The binder covers a patch of pancreas/duodenum homeobox protein 1 where helices and loops present leucines, valine and proline alongside charged side chains. All structures here are computed, and each effect comes from a model's assessment of the predicted interface rather than from a measurement.

Target sequence: MSVRPFEPFFPNHVLADIFPPDRADRFFEALLGDASEGAYDISLAFVDGTDDRIDFEFQLKKRPGRCLACNLTHGLPDVFLRHPVIDIAGVVRRIDERISNGKRCGGWVLGRTRDISSAMHVIPLTVNLVHEAPADPV

Starting binder: GPNQEFLERLAAVYKELYIEGAGDTDAEASPEDVMEMSEEEIRFVYRTFAHRLRRHPEVFGGPSPEEAEAIIADLRELMDAYLAARRA

Predicted starting complex, target first:
């Protein structure tokens, strides 16, 4: 079994530091006025990596007795782009801070929501990598 | 007109849900912010407002349940007209 590129930079405790589990509760408190009314938990996960790209996803995991399909999760990528509690730019910045192999985050994209199952939807976060140019000789 | 009224009303909702709800009192909300939203985001914001007004009306001036439903229905009509005009 081989280690995927960039996987060692992003163990689960690092991902939870970048996007803490309580972020979903703060999001629902802001939107709904009561975190307990939220229909899902939100977590950041590492998916894969290549020389040019790191693939993450936000996993929307249904809370007991709730319905993901009923909650307009396909509007969420646009909401994530704007909502300051999600702080998507801050998430990407913290991802960039973890990379220590001479590569840097360039651009990034939130993808469309994908329905994995009735219990889980995902929102892809693709981070494109650039190669840091060698320092100019002085 | 009714499109401008929708933009202004939804901007106020956006301010409550995205700015004040997150504790950021320095940011402003405007009709232009709403104009930049996708249809999916507009519907999400509207549905979230309706939920919150029904469950926690005190944030929006404490309307009665009957008043809240009238506000929700009125805003839905404005939203539907705006989105239809925007598609044209």
């Amino acid at each position: 079994m081989s280690v995927r590129p960039f996987e060692p930079f992003f163990p689960n405790h690092v991902l939870a530091d970048i996007f803490p589990p309580d972020r979903a509760d703060r999001f629902f408190e802001a939107l709904l006025g009561d975190a307990s009314e939220g229909a899902y938990d939100i977590s950041l996960a590492f998916v894969d990596g290549t020389d040019d790209r790191i693939d993450f996803e936000f996993q929307l995991k249904k809370r007991p007795g709730r319905c993901l399909a009923c909650n307009l999760t396909h509007g969420l990528p646009d909401v994530f782009l704007r909502h300051p509690v999600i702080d998507i730019a801050g998430v990407v910045r913290r991802i960039d801070e973890r990379i220590s192999n001479g590569k840097r985050c360039g651009g990034w994209v939130l993808g469309r929501t994908r329905d994995i199952s009735s219990a889980m939807h995902v929102i892809p976060l693709t981070v494109n990598l650039v190669h840091e140019a060698p320092a100019d000789p002085v | 007109g009714p499109n401008q009224e929708f933009l202004e009303r939804l901007a106020a909702v956006y301010k409550e849900l995205y700015i004040e709800g997150a504790g950021d009192t320095d940011a402003e909300a405007s009709p232009e912010d709403v104009m930049e939203m996708s249809e999916e985001e507009i519907r999400f914001v509207y549905r979230t407002f309706a939920h919150r007004l029904r469950r926690h009306p005190e944030v929006f001036g404490g309307p009665s349940p009957e008043e809240a439903e009238a506000i929700i229905a009125d805003l839905r009509e404005l939203m539907d007209a705006y989105l239809a005009a925007r598609r044209a």

Every mutation is in the binder. Each candidate is built on and compared with the current lead, initially the starting binder.

## Glu41 and Arg47

What do Glu41 to Ile and Arg47 to Phe do to affinity? They lower it sharply, the prediction says. In helix 3, Ile41 still touches target Asp78 but gives up Val79 and the salt bridge to Arg82. Phe47 keeps target Leu72 but loses a hydrogen bond to the Cys70 backbone. This pair alone cannot show which loss matters.

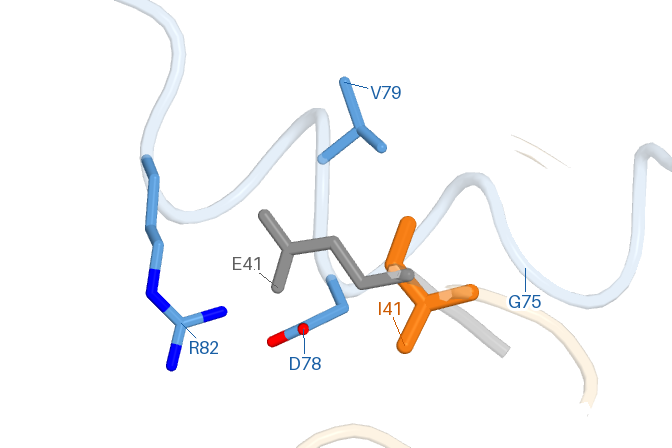
Glu41 to Ile, with the old side chain gray, the new one orange, and target Asp78, Val79 and Arg82 blue. These views use one predicted model apiece and draw its polar contacts as dashes; the text counts only contacts that most of the models share.

## His56

Gain, loss or no change from His56 to Tyr? A large predicted loss. This loop histidine lies against target Glu37 and hydrogen-bonds to it. With tyrosine, the binder cannot be placed reliably; perhaps the longer side chain cannot reproduce that fit.

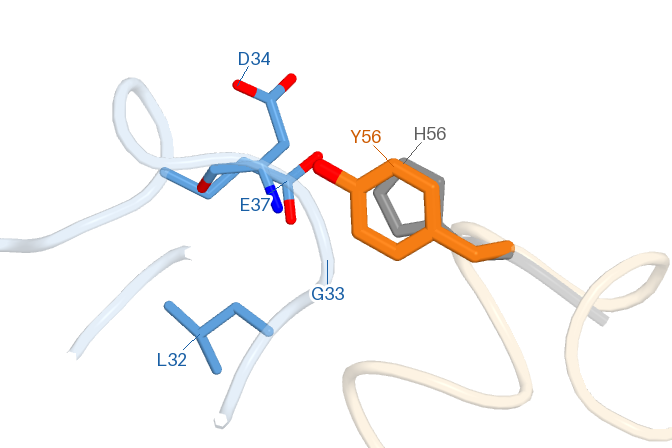
His56 to Tyr, overlaid on the current lead's pose, near target Leu32 and Glu37.

## Arg47 and Arg52

With Arg47 to Phe and Arg52 to Lys, is binding tightened or loosened? Tightened, by the look of the prediction. Lys52, in helix 3, keeps arginine's hydrogen bond to the target's Ala30 backbone and its contact with Leu32, and adds Leu31. Phe47 gives up the bond to target Cys70 but rests on Leu72, a suitable partner for a nonpolar ring. Binder His56 also gains target Gly33.

Neither mutation can take sole credit, though Phe47's presence here suggests that Ile41 drove the earlier loss. This candidate becomes the current lead.

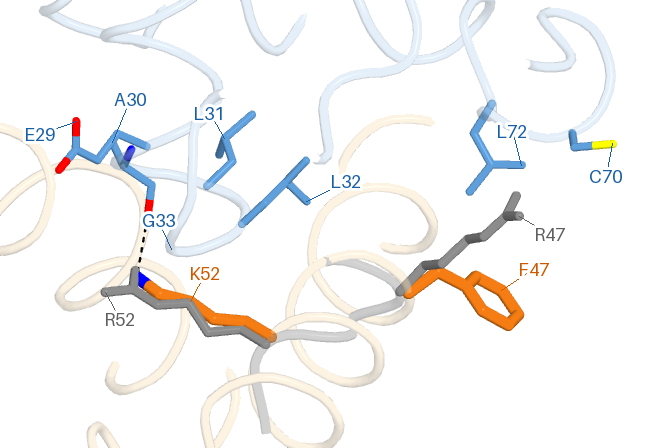
Arg52 to Lys and Arg47 to Phe, with target Ala30, Leu31, Leu32, Cys70 and Leu72.

## His56 again

How does His56 to Asn look for binding? Poor; predicted binding deteriorates. Asparagine preserves the current lead's hydrogen bond to the target's Leu32 backbone, but loses Gly33 and both the packing and the hydrogen bond with Glu37. The backbone bond alone seems insufficient.

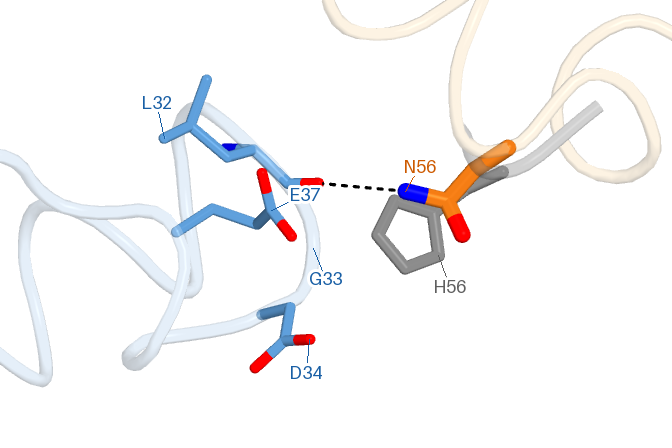
His56 to Asn beside target Leu32, Gly33 and Glu37.

## Phe47

Can you tell me what Phe47 to His does to affinity? It leaves predicted affinity about unchanged. Either ring lies against target Leu72, which binder Phe44 now reaches too, so a more polar ring appears tolerable. The current lead keeps Phe47.

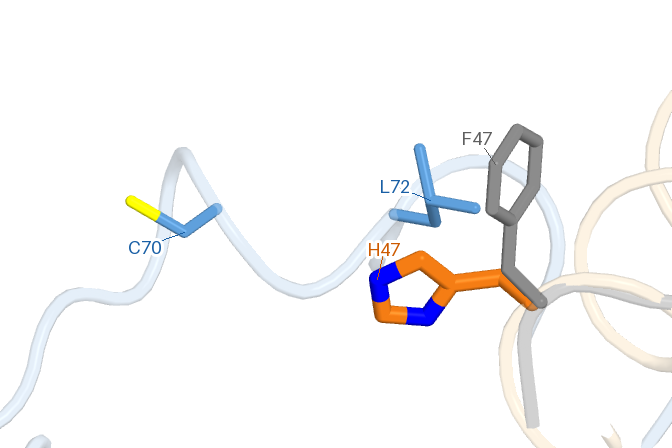
Phe47 to His with target Cys70 and Leu72.

## Ala22 and Lys52

Do Ala22 to Asn and Lys52 to Ile bring a gain, a loss or no change? A heavy computed loss, with no dependable bound arrangement. Ala22, in helix 1, only grazes the target. Isoleucine's side chain cannot replace lysine's hydrogen bond to target Ala30, a plausible cause, though Asn22 may contribute.

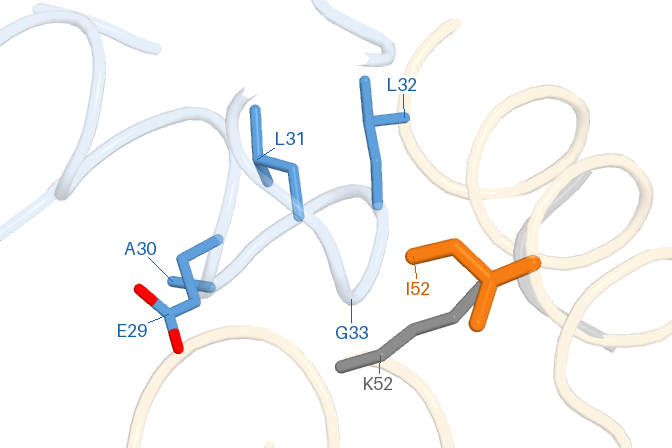
Lys52 to Ile, superimposed on the current lead's pose, near target Ala30, Leu31 and Leu32.

## Met37

Does Met37 to Glu tighten or loosen binding? It loosens it greatly, as modelled. The loop methionine just brushes target Arg82, whereas glutamate packs against it and forms a salt bridge. Binder Glu40 also escapes the like charge of target Asp78. These changes look favorable and do not explain the result.

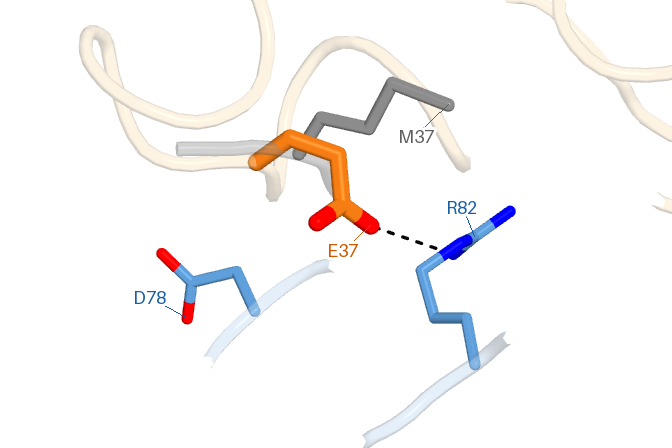
Binder Met37 to Glu beside target Asp78 and Arg82.

## Tyr18 and Arg43

How do Tyr18 to Gln and Arg43 to Thr look? Very poor; expected binding falls steeply. From helix 1, Tyr18 covers target Val79, Arg82 and His83, while glutamine merely skims Ala30, His83 and Pro84. In helix 3, Thr43 loses only a faint contact with target Leu72. The missing aromatic ring is the likelier cause, though it is not tested alone.

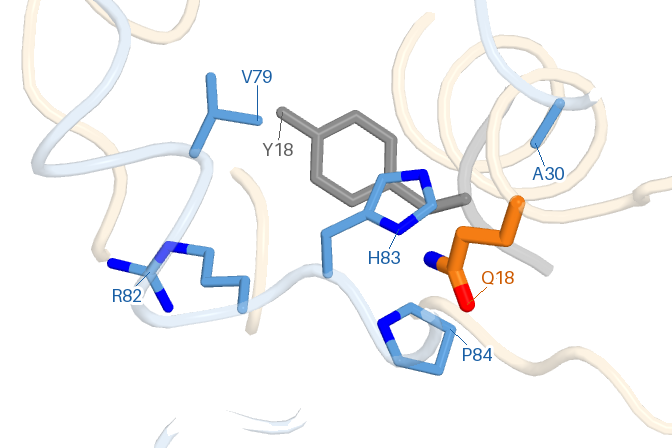
Tyr18 to Gln with target Val79, Arg82, His83 and Pro84.

## Thr48 and Lys52

What happens to affinity with Thr48 to Trp and Lys52 to Trp? It is predicted to plunge. Both original helix 3 residues touch target Leu31, and lysine also bonds to the Ala30 backbone. Two bulky rings may crowd this area, but no trustworthy pose is available to confirm it.

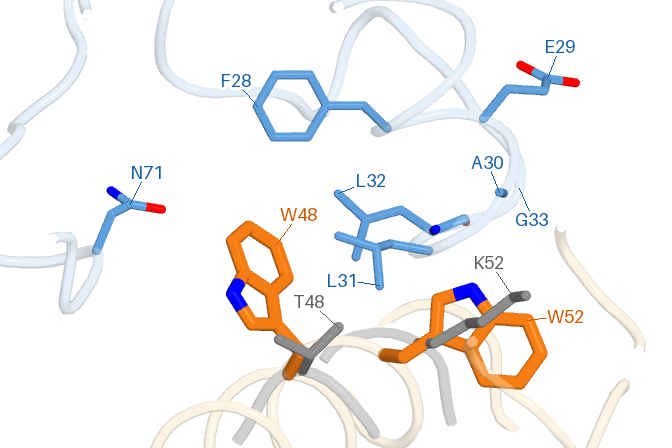
Lys52 to Trp and Thr48 to Trp, overlaid on the current lead's pose, near target Ala30, Leu31 and Leu32.

## Leu17 and Tyr18

Gain, loss or no change from Leu17 to Phe with Tyr18 to His? A predicted loss. In helix 1, Leu17 sits against target Leu31 and makes a backbone hydrogen bond to His83. Phe17 retains only glancing contacts, as does His18 in place of tyrosine's broad packing. Simply having rings here is apparently not enough.

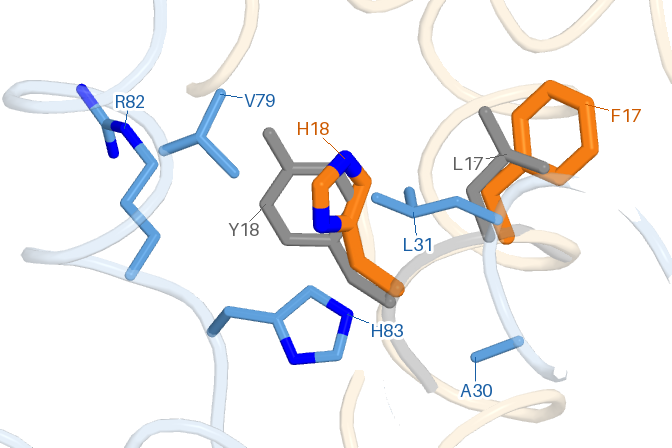
Tyr18 to His and Leu17 to Phe, with target Leu31, Val79, Arg82 and His83.

## Glu41

With Glu41 to His, is binding tightened or loosened? Much loosened, going by the model. Glutamate lies along target Asp78, Val79 and Arg82 and pairs with the arginine's charge; histidine keeps only Asp78. Other contacts shift, including a new hydrogen bond from binder Tyr14 to target Arg82, without compensating. As with isoleucine, the lost salt bridge probably matters.

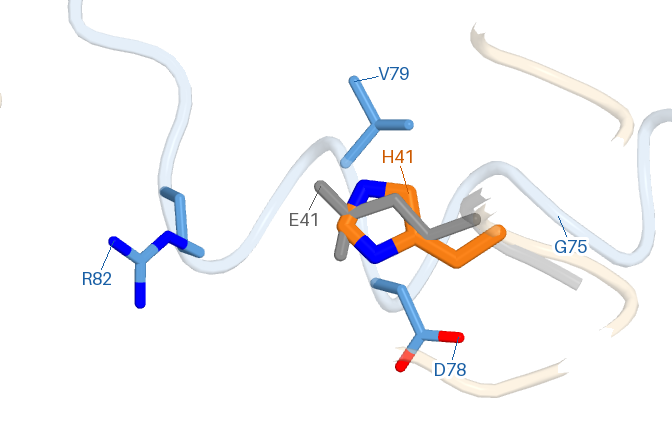
Glu41 to His beside target Asp78, Val79 and Arg82.

## Asp24

How does Asp24 to Ile look for binding? Promising: computed binding improves. The loop aspartate has no consistent target contact, whereas isoleucine settles against target Pro84. Covering proline's nonpolar ring plausibly supplies the gain. Ile24 joins the current lead.

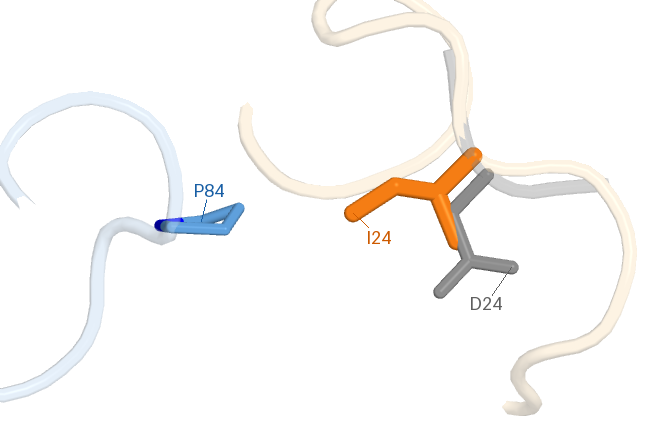
Asp24 to Ile next to target Pro84.

## Leu17 and Ala22

What do Leu17 to Met and Ala22 to Met do to affinity? They lower predicted affinity greatly. Met17 keeps target Leu31 but loses the backbone bond to His83, while Met22 presses against target Ala30, Leu31 and His83. Binder Tyr14 and Tyr18 lose target Arg82, and binder Phe44 loses target Leu31, suggesting that the new side chains disturb existing packing.

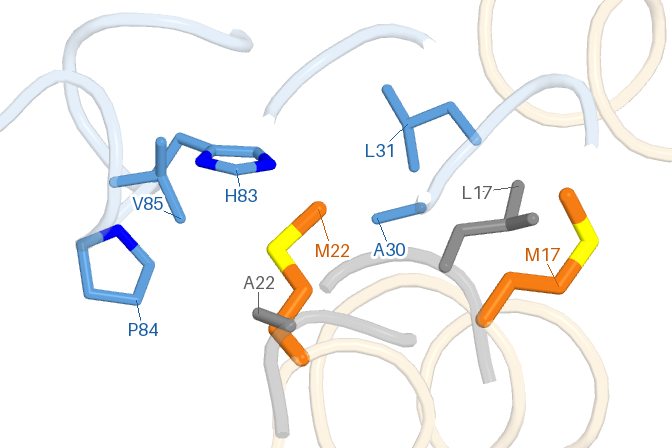
Ala22 to Met and Leu17 to Met, with target Ala30, Leu31 and His83.

## Phe44 and Lys52

Is Phe44 to Met with Lys52 to Leu a gain, a loss or neither? A severe modelled loss, leaving the binder's placement uncertain. The pair removes a helix 3 ring spanning target Leu31, Leu76 and Val79, along with the amine that bonds to target Ala30. Either could be responsible.

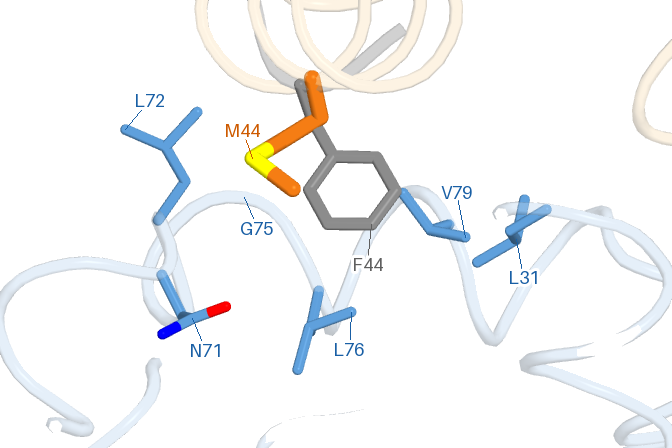
Phe44 to Met, laid onto the current lead's pose, among target Leu31, Leu76 and Val79.

## Glu40 and His56

Do Glu40 to Gln and His56 to Leu tighten or loosen binding? They loosen it, by the look of the prediction. Gln40 removes a helix 3 negative charge near target Asp78, but Leu56 loses histidine's hold on target Leu32, Gly33 and Glu37. Binder His51 and Lys52 also lose their hydrogen bonds to the target. Any relief from repulsion seems outweighed.

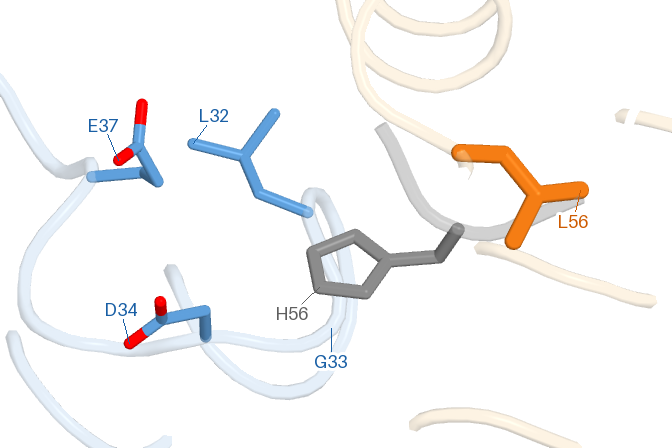
His56 to Leu near target Leu32, Gly33 and Glu37.

## Asp33 and His51

How do Asp33 to Glu and His51 to Arg look? Unremarkable, with predicted binding about the same. In helix 2, either acid only grazes target Arg82. In helix 3, Arg51 keeps target Leu32 and still bonds to Glu37, now to its backbone, while approaching the like charge of target Arg66. Neither mutation is kept.

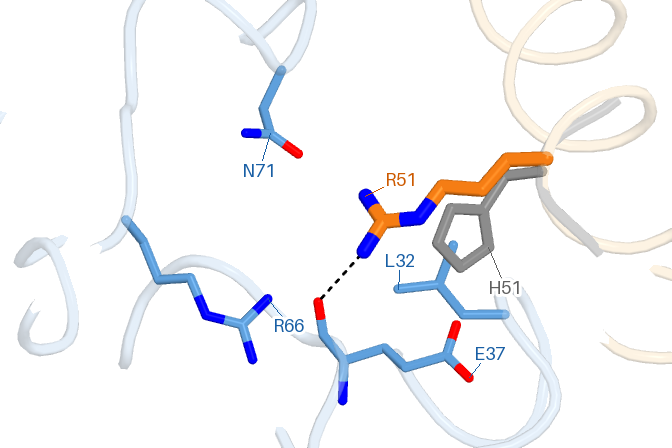
His51 to Arg with target Leu32, Glu37 and Arg66.

## Ile19 and Thr48

Can you tell me what Ile19 to Phe and Thr48 to Ala do to affinity? They raise it, in the prediction. In helix 1, Phe19 reaches target Pro84, where isoleucine has no stable contact. Ala48 retreats from target Leu31 to a light touch, while binder Met37, Phe44 and Phe47 gain target Arg82, Leu72 and Asn71, respectively. Binder Tyr18 and Lys52 lose some packing. The new ring, the smaller residue or both may help, and both are kept.

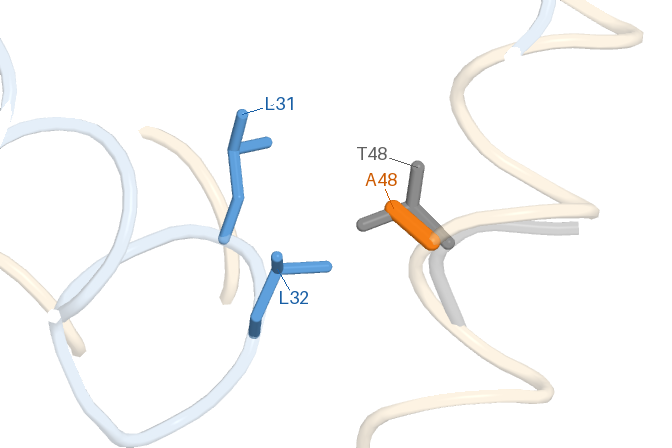
Thr48 to Ala beside target Leu31 and Leu32.

## The resulting binder

Which candidate is best overall? This last one, combining Ile19 to Phe, Asp24 to Ile, Arg47 to Phe, Thr48 to Ala and Arg52 to Lys. It is predicted to bind far better than the start, through a confidently modelled interface.

Its sequence: GPNQEFLERLAAVYKELYFEGAGITDAEASPEDVMEMSEEEIRFVYFAFAHKLRRHPEVFGGPSPEEAEAIIADLRELMDAYLAARRA

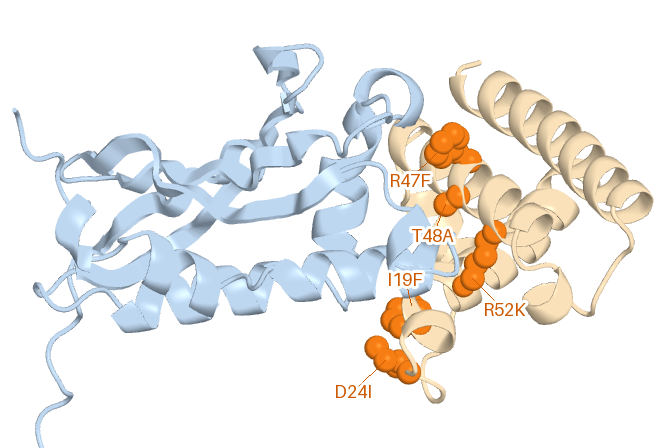
The whole complex, with the target pale blue, the binder pale orange and side chains that differ from the start as orange spheres.

## What does this target want from a binder?

The predictions favor nonpolar packing bordered by specific polar contacts. Binder Phe44 spans target Leu31, Leu72, Leu76 and Val79, supported by binder Leu17 and a ring at position 47, either Phe or His. Binder Tyr18 covers target Arg82, His83 and Pro84, and the binder's hydrophobic Phe19 and Ile24 also meet that proline.

Among the binder's polar residues, they favor Glu41 opposite target Arg82, a hydrogen-bond donor such as Lys52 for the target's Ala30 backbone, and His56 joining His51 and Arg55 around target Glu37.

They disfavor replacing binder Glu41 or His56, or putting glutamate at binder position 37 despite its new salt bridge. Paired mutations also argue, less conclusively, against replacing Leu17, Tyr18 or Phe44, enlarging positions 22 or 48, or making position 52 hydrophobic.